# Fitting a minibinder to the arginines and aromatic rings of a RelE/ParE toxin

How do you hold on to a surface where arginines sit among aromatic rings? The rings favor nonpolar company, while the arginines are charged, flexible and costly to pull out of water. That was the problem posed by our site, on a type II toxin-antitoxin system RelE/ParE family toxin from Gemmatimonas sp.

Here is the target, possibly one domain of the full protein: MALIAEFHPEARAEFDAAMEYYELVRPRLGSAFLAEVQAATAYAQRLPQAGAPVSDDLRRTFIRRFPYYLLYATEATRIYILAVAHFRRRPGYWRSRSGA

And here is the starting minibinder, 93 residues long: DALLERIREALGGFSDDDYEFPYEERRRSIKVFGELMSEEAFLASLRRVRASGEAKDIQGILNLVMSEFLNAYEAQIGEEEDLDDFDPEKYLQ

Modelled complex:
Amino acid sequence: MALIAEFHPEARAEFDAAMEYYELVRPRLGSAFLAEVQAATAYAQRLPQAGAPVSDDLRRTFIRRFPYYLLYATEATRIYILAVAHFRRRPGYWRSRSGA
Amino acid sequence: DALLERIREALGGFSDDDYEFPYEERRRSIKVFGELMSEEAFLASLRRVRASGEAKDIQGILNLVMSEFLNAYEAQIGEEEDLDDFDPEKYLQ
Repeated sequence: MALIAEFHPEARAEFDAAMEYYELVRPRLGSAFLAEVQAATAYAQRLPQAGAPVSDDLRRTFIRRFPYYLLYATEATRIYILAVAHFRRRPGYWRSRSGA
Repeated sequence: DALLERIREALGGFSDDDYEFPYEERRRSIKVFGELMSEEAFLASLRRVRASGEAKDIQGILNLVMSEFLNAYEAQIGEEEDLDDFDPEKYLQ
């Protein structure tokens, strides 16, 4: 049974902001970021247990070529992406997104 | 390249197409993790994670390796770090 990927609204906002930033840096860098996020998302959908554990229910999968990771929870029918997080963001800044 | 060869040896059993991924990640991470990710520390972590049998593919290995260094980095910098003066282009070379 295939897991669908859903993004928390704040994770979507982080993804959009990063893609827009890279678009301004140089041509095609934003589309490269999009492609790597899509690949990381597909990996987490296919192998949700291959992400590195962060807490009891949360794992992260690293995005190639860019200093970001996807933070996600695995649910029965979906992975729920809580953050598209830059490595230098403060630890655990996304904790409010899990309802904890 | 000597680093590429050492990575290939550490990852043993993966195709050549697979090992360039860890090389790119090593280069990308120098600017973020600084001294926490020396070449030797990175290779040692790769070997340890590979030997554990925990990961199913190279992305899985990198998830564990990169998380080790990110955890260490986060422990060193505290909770007030932000993106404001960060140049992401430095990680694409």

Every structure and binding effect I describe was predicted by computation, and none was measured at the bench. At each step, a script made one or two replacements in the binder, working from the running best, and the variant was compared with that design.

## The central helix and its flanks

We began with F to G at position 21 and N to L at position 63, and predicted affinity decreased sharply. In the binder's second helix, F21 had rested against target R64, a contact glycine did not keep. In the central fourth helix, N63 had hydrogen-bonded to the backbone of target A50 and F62. Leucine still touched F62, but its side chain could form no such bonds. The pose shifted, and either loss could have mattered.

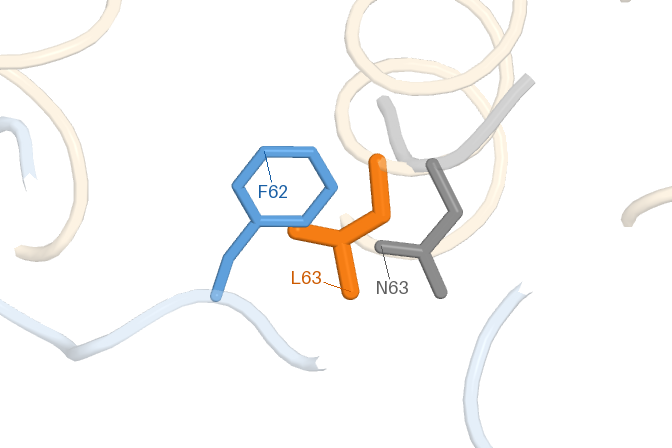
N to L at position 63 near target F62, with the old binder laid onto the new pose, the old side chain gray, the new one orange and the target blue. Here and below, any dashes link polar atoms that lie close in one sampled model; some don't hold up in repeat predictions, and the text doesn't count them.

Step two, E to Q at position 81, had a strongly negative predicted effect. This loop glutamate had formed a salt bridge with target R88. Glutamine, similar in size but neutral, lay against target R90 instead, and the binder moved. The charge probably helped hold the original arrangement.

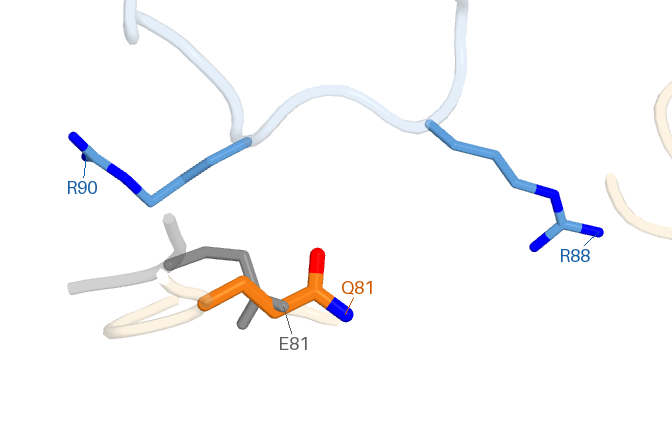
E to Q at position 81 with target R88 and R90, the old binder overlaid on the new pose.

With F to E at position 21 and L to T at position 70, predicted affinity decreased greatly. Binder E21 only grazed target R65. On the central helix, L70 had nestled against target R60, F62, Y69 and F87, whereas the smaller, more polar threonine kept only R60 in a shifted pose. Both replacements removed nonpolar surface, a plausible shared cause.

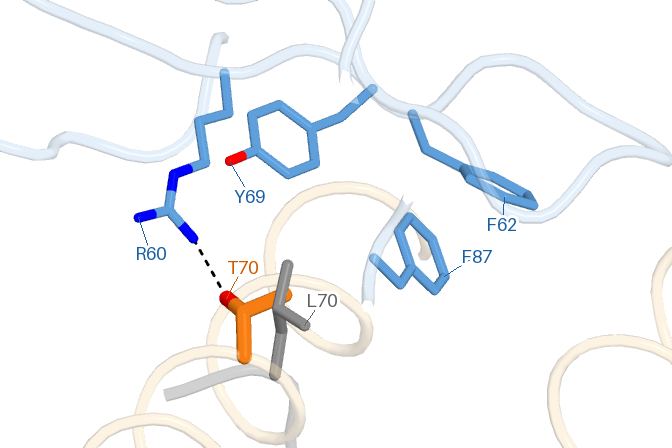
L to T at position 70 among target R60, F62, Y69 and F87.

Next came F to L at position 21 and E to D at position 79, for a large decrease in predicted affinity. The binder repositioned, with its L21 brushing target L29 instead of resting on R64. The shorter aspartate in the binder's loop lost touch with target R90. We could not separate these effects.

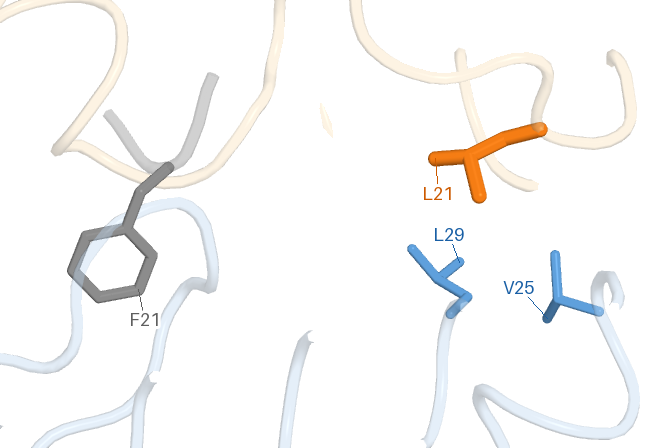
F to L at position 21 with target V25 and L29, the old binder overlaid on the new pose.

## Around target Y43 and the R65 loop

Step five was D to I at position 57, and the predicted effect was strongly negative. This loop aspartate had both touched and hydrogen-bonded to target Y43. An isoleucine side chain cannot make that bond, which may explain the result, but the variant could not be placed reliably on the target.

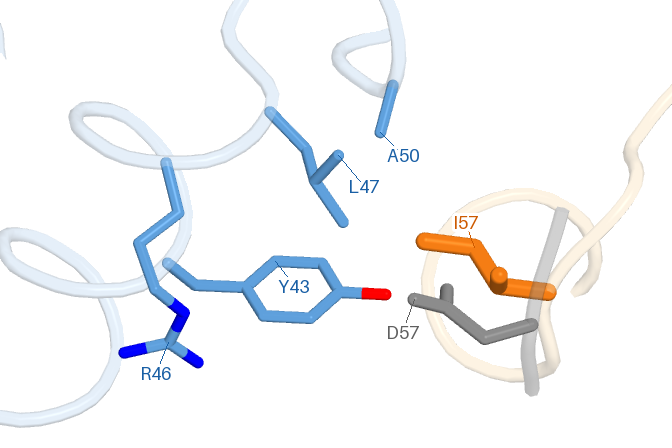
D to I at position 57 near target Y43, R46, L47 and A50.

Pairing D to L at position 57 with L to E at position 70 decreased predicted affinity steeply. No trustworthy pose emerged. Judging from the earlier structure, the pair removed a hydrogen-bond partner for target Y43 and brought a charge against target F62, Y69 and F87.

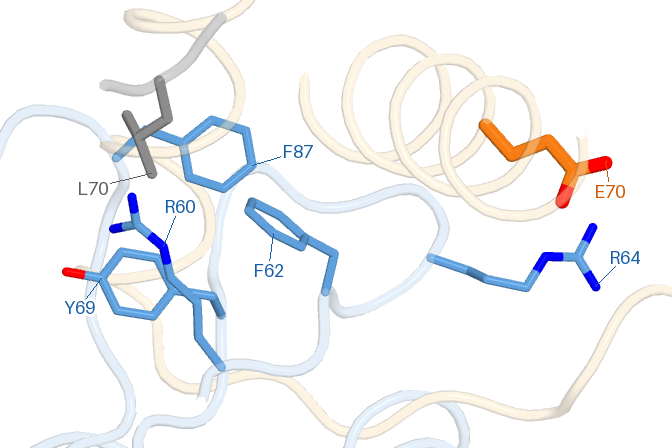
L to E at position 70 with target R60, F62, Y69 and F87, the variant overlaid on the earlier pose.

For E to Y at position 24, the predicted effect was large and negative. Neither side chain at this second-helix position made lasting contact with the target, so direct contacts offered no explanation. The pose did shift, however, and binder F21, E25 and R28 lost interactions with target R64 and R65.

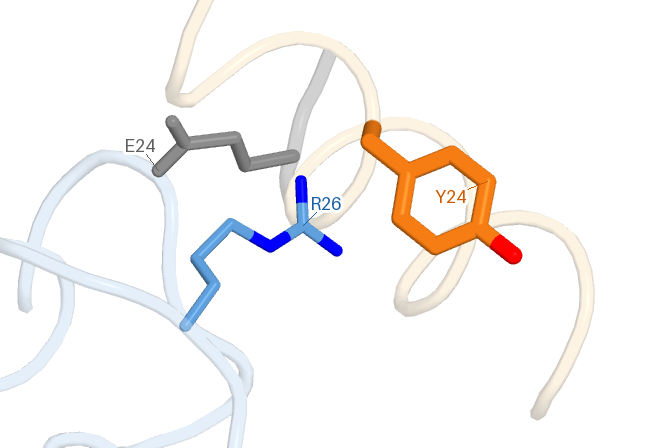
E to Y at position 24 with target R26, the old binder overlaid on the new pose.

Step eight combined F to R at position 21 with Q to L at position 59, and predicted affinity decreased markedly. Binder Q59, on the central helix, had leaned on target Y43 and hydrogen-bonded to the backbone of target F62. Leucine would forfeit that bond, and arginine might repel target R64. Without a dependable pose, both ideas remained inferences.

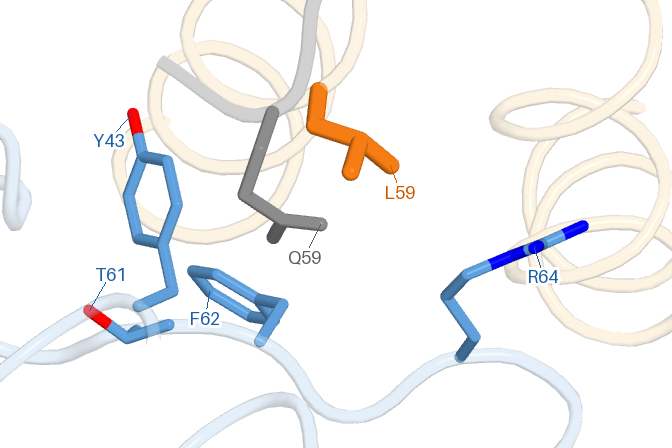
Q to L at position 59 with target Y43, T61, F62 and R64, the variant overlaid on the earlier pose.

Then came R to H at position 28 and E to K at position 89, and predicted affinity decreased. Binder R28 had stretched along target R65, F66 and P67, while the shorter histidine found no steady partner. In the fifth helix, position 89 traded target V25 for target Y21 as the pose changed. Either replacement could have been responsible.

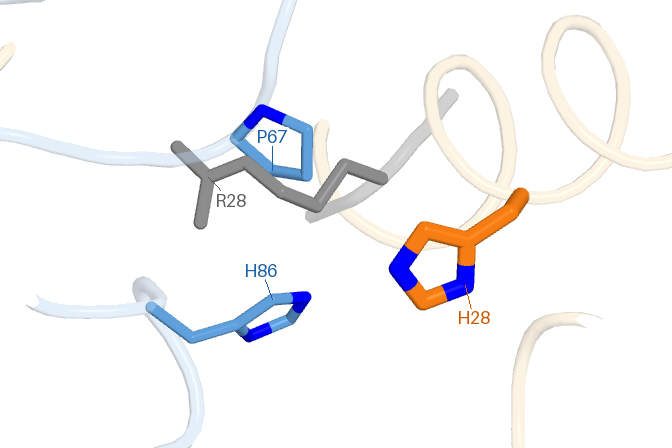
R to H at position 28 with target P67 and H86, the old binder overlaid on the new pose.

Together, G to K at position 60 and D to M at position 87 had a strongly negative predicted effect. The backbone of binder G60 had hydrogen-bonded to target Y43, so lysine may have crowded a close approach. Binder D87, in a loop, had no stable target contact. The variant's placement was too uncertain to settle the cause.

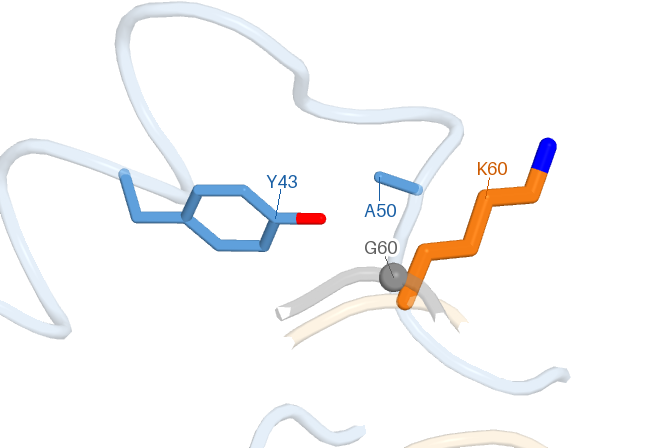
G to K at position 60 near target Y43 and A50.

## The target's aromatic patches

Step eleven, M to V at position 66, produced a large decrease in predicted affinity. Both side chains touched target F62 and F87, yet the binder shifted and lost contacts with target R65. Valine is shorter, branches near the backbone and is less comfortable in a helix, so it may have met the same rings with poorer geometry.

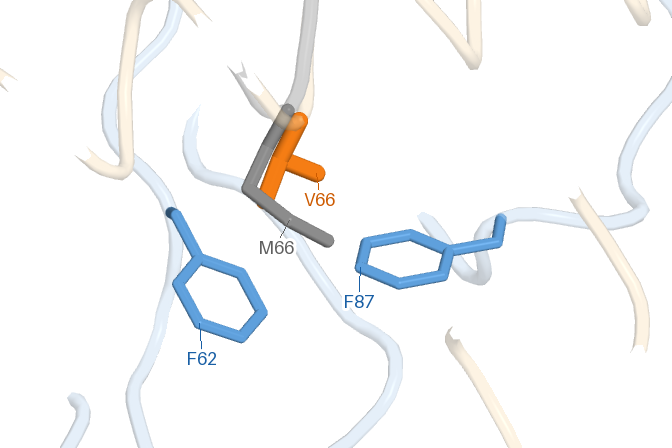
M to V at position 66 beside target F62 and F87.

With P to D at position 88, predicted affinity increased. In the binder's fifth helix, proline had rested against target Y21 and Y22. Aspartate preserved those contacts and added hydrogen bonds to target Y22 and H86, the likely source of the gain. Notice that these rings carry polar groups, which a carboxylate can engage. This variant replaced the starting design as the running best.

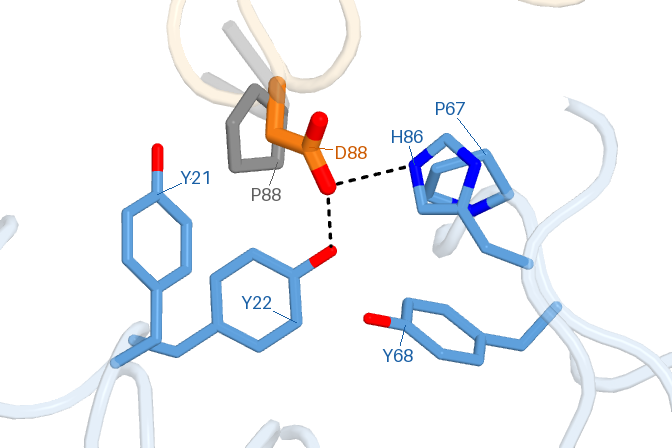
P to D at position 88 among target Y21, Y22, P67, Y68 and H86.

On that background, F to Q at position 21 and D to Y at position 88 decreased predicted affinity substantially. Binder Q21 hydrogen-bonded to the backbone of target R65, but the packing against R64 was gone. The bulky tyrosine touched target H86 without the aspartate's hydrogen bonds, and the pose moved. Both losses may have contributed.

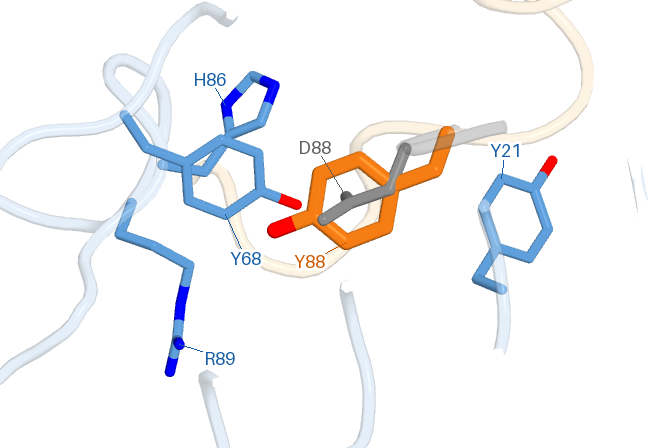
D to Y at position 88 with target Y21, Y68, H86 and R89, the old binder overlaid on the new pose.

## The binder's second and fifth helices

Step fourteen brought F to Y at position 21 and S to N at position 29, and the predicted effect was positive. Tyrosine kept an aromatic ring against target R64, a pairing that suits arginine's flat, charged end. Binder N29 lightly touched target F87, where serine had made no steady contact. Other contacts came and went, so neither replacement could take sole credit. Both were carried forward.

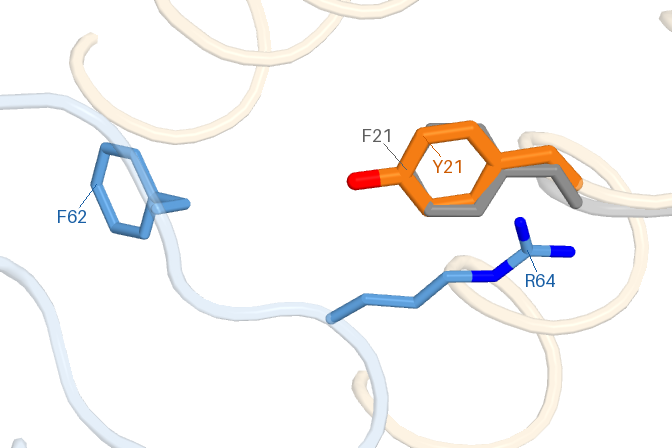
F to Y at position 21 near target F62 and R64.

After I to R at position 30, predicted affinity decreased sharply. Neither residue engaged the target steadily, but the binder moved and its second helix lost contacts with target R64 and R65. Perhaps isoleucine had supported the binder's own fold in a way a charged side chain could not.

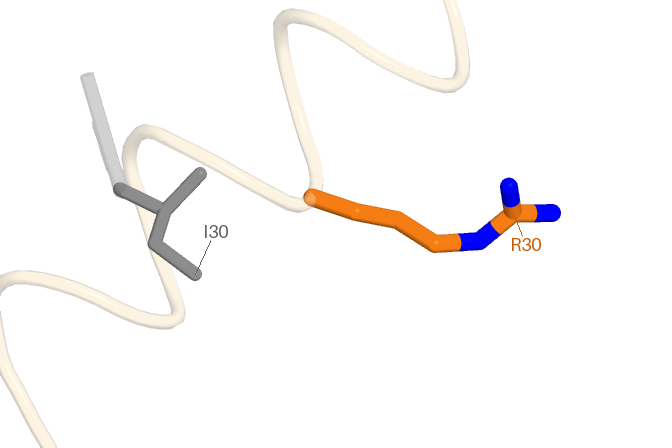
I to R at position 30, the old binder overlaid on the new pose, with no target residue near enough to draw.

The pair P to A at position 22 and K to E at position 90 increased predicted affinity. Neither position held a target contact before or after, and binder L70 lost its contact with target F87, so the contacts did not explain the gain. Alanine might have steadied the second helix, or glutamate in the fifth might have suited the positively charged site. Both joined the running best.

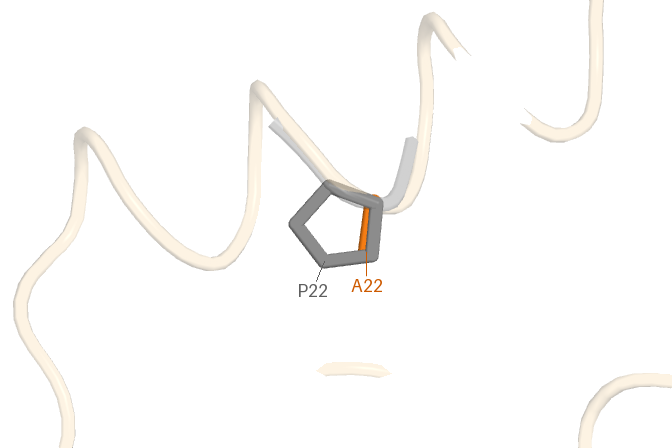
P to A at position 22, with no target residue near enough to draw.

Step seventeen, Y to F at position 91, left predicted affinity essentially unchanged. Either ring lay against target F66, P67 and F87, suggesting that the hydroxyl added little. The running best kept its tyrosine.

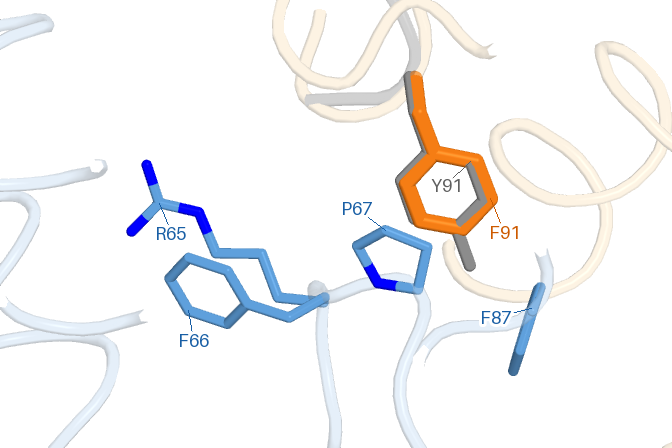
Y to F at position 91 beside target R65, F66, P67 and F87.

## The whole interface

The best design overall came from step sixteen: DALLERIREALGGFSDDDYEYAYEERRRNIKVFGELMSEEAFLASLRRVRASGEAKDIQGILNLVMSEFLNAYEAQIGEEEDLDDFDDEEYLQ

It carried F to Y at position 21, P to A at position 22, S to N at position 29, P to D at position 88 and K to E at position 90. Its predicted affinity had increased greatly over the start, and its interface was modelled with confidence.

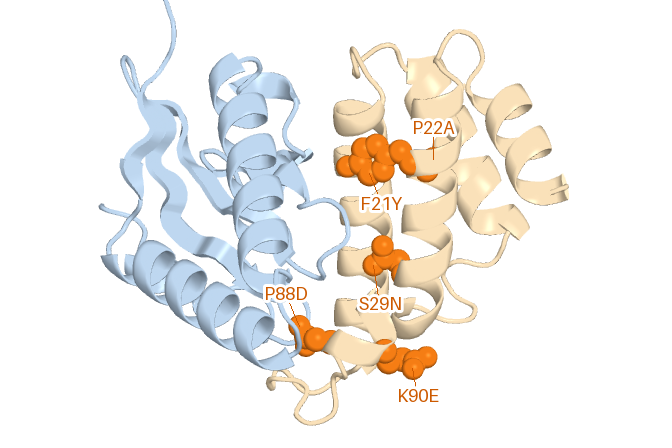
The final complex, with the target pale blue, the binder pale orange and the side chains that differ from the start as orange spheres.

So what did this target want? Along the central helix, the predictions favored long nonpolar side chains, with binder M66 and L70 covering target F62, Y69 and F87. Around them they favored hydrogen bonds, from binder Q59 and N63 to the target backbone, and from binder D57 and the backbone of a small G60 to target Y43. Of these, only positions 57 and 66 were tested alone.

On the flanks, the predictions favored an aspartate at binder position 88 for target Y22 and H86, and an acidic loop near target R88, R89 and R90. An aromatic ring at binder position 21 appeared to suit target R64, though that evidence came from paired replacements, and either tyrosine or phenylalanine served at position 91.

The predictions argued against swapping hydrogen-bonding side chains for nonpolar ones, shortening the central nonpolar residues or neutralizing binder E81. They also disfavored tyrosine at binder position 24 and arginine at position 30, where even a side chain with no steady target contact could change how the binder sat.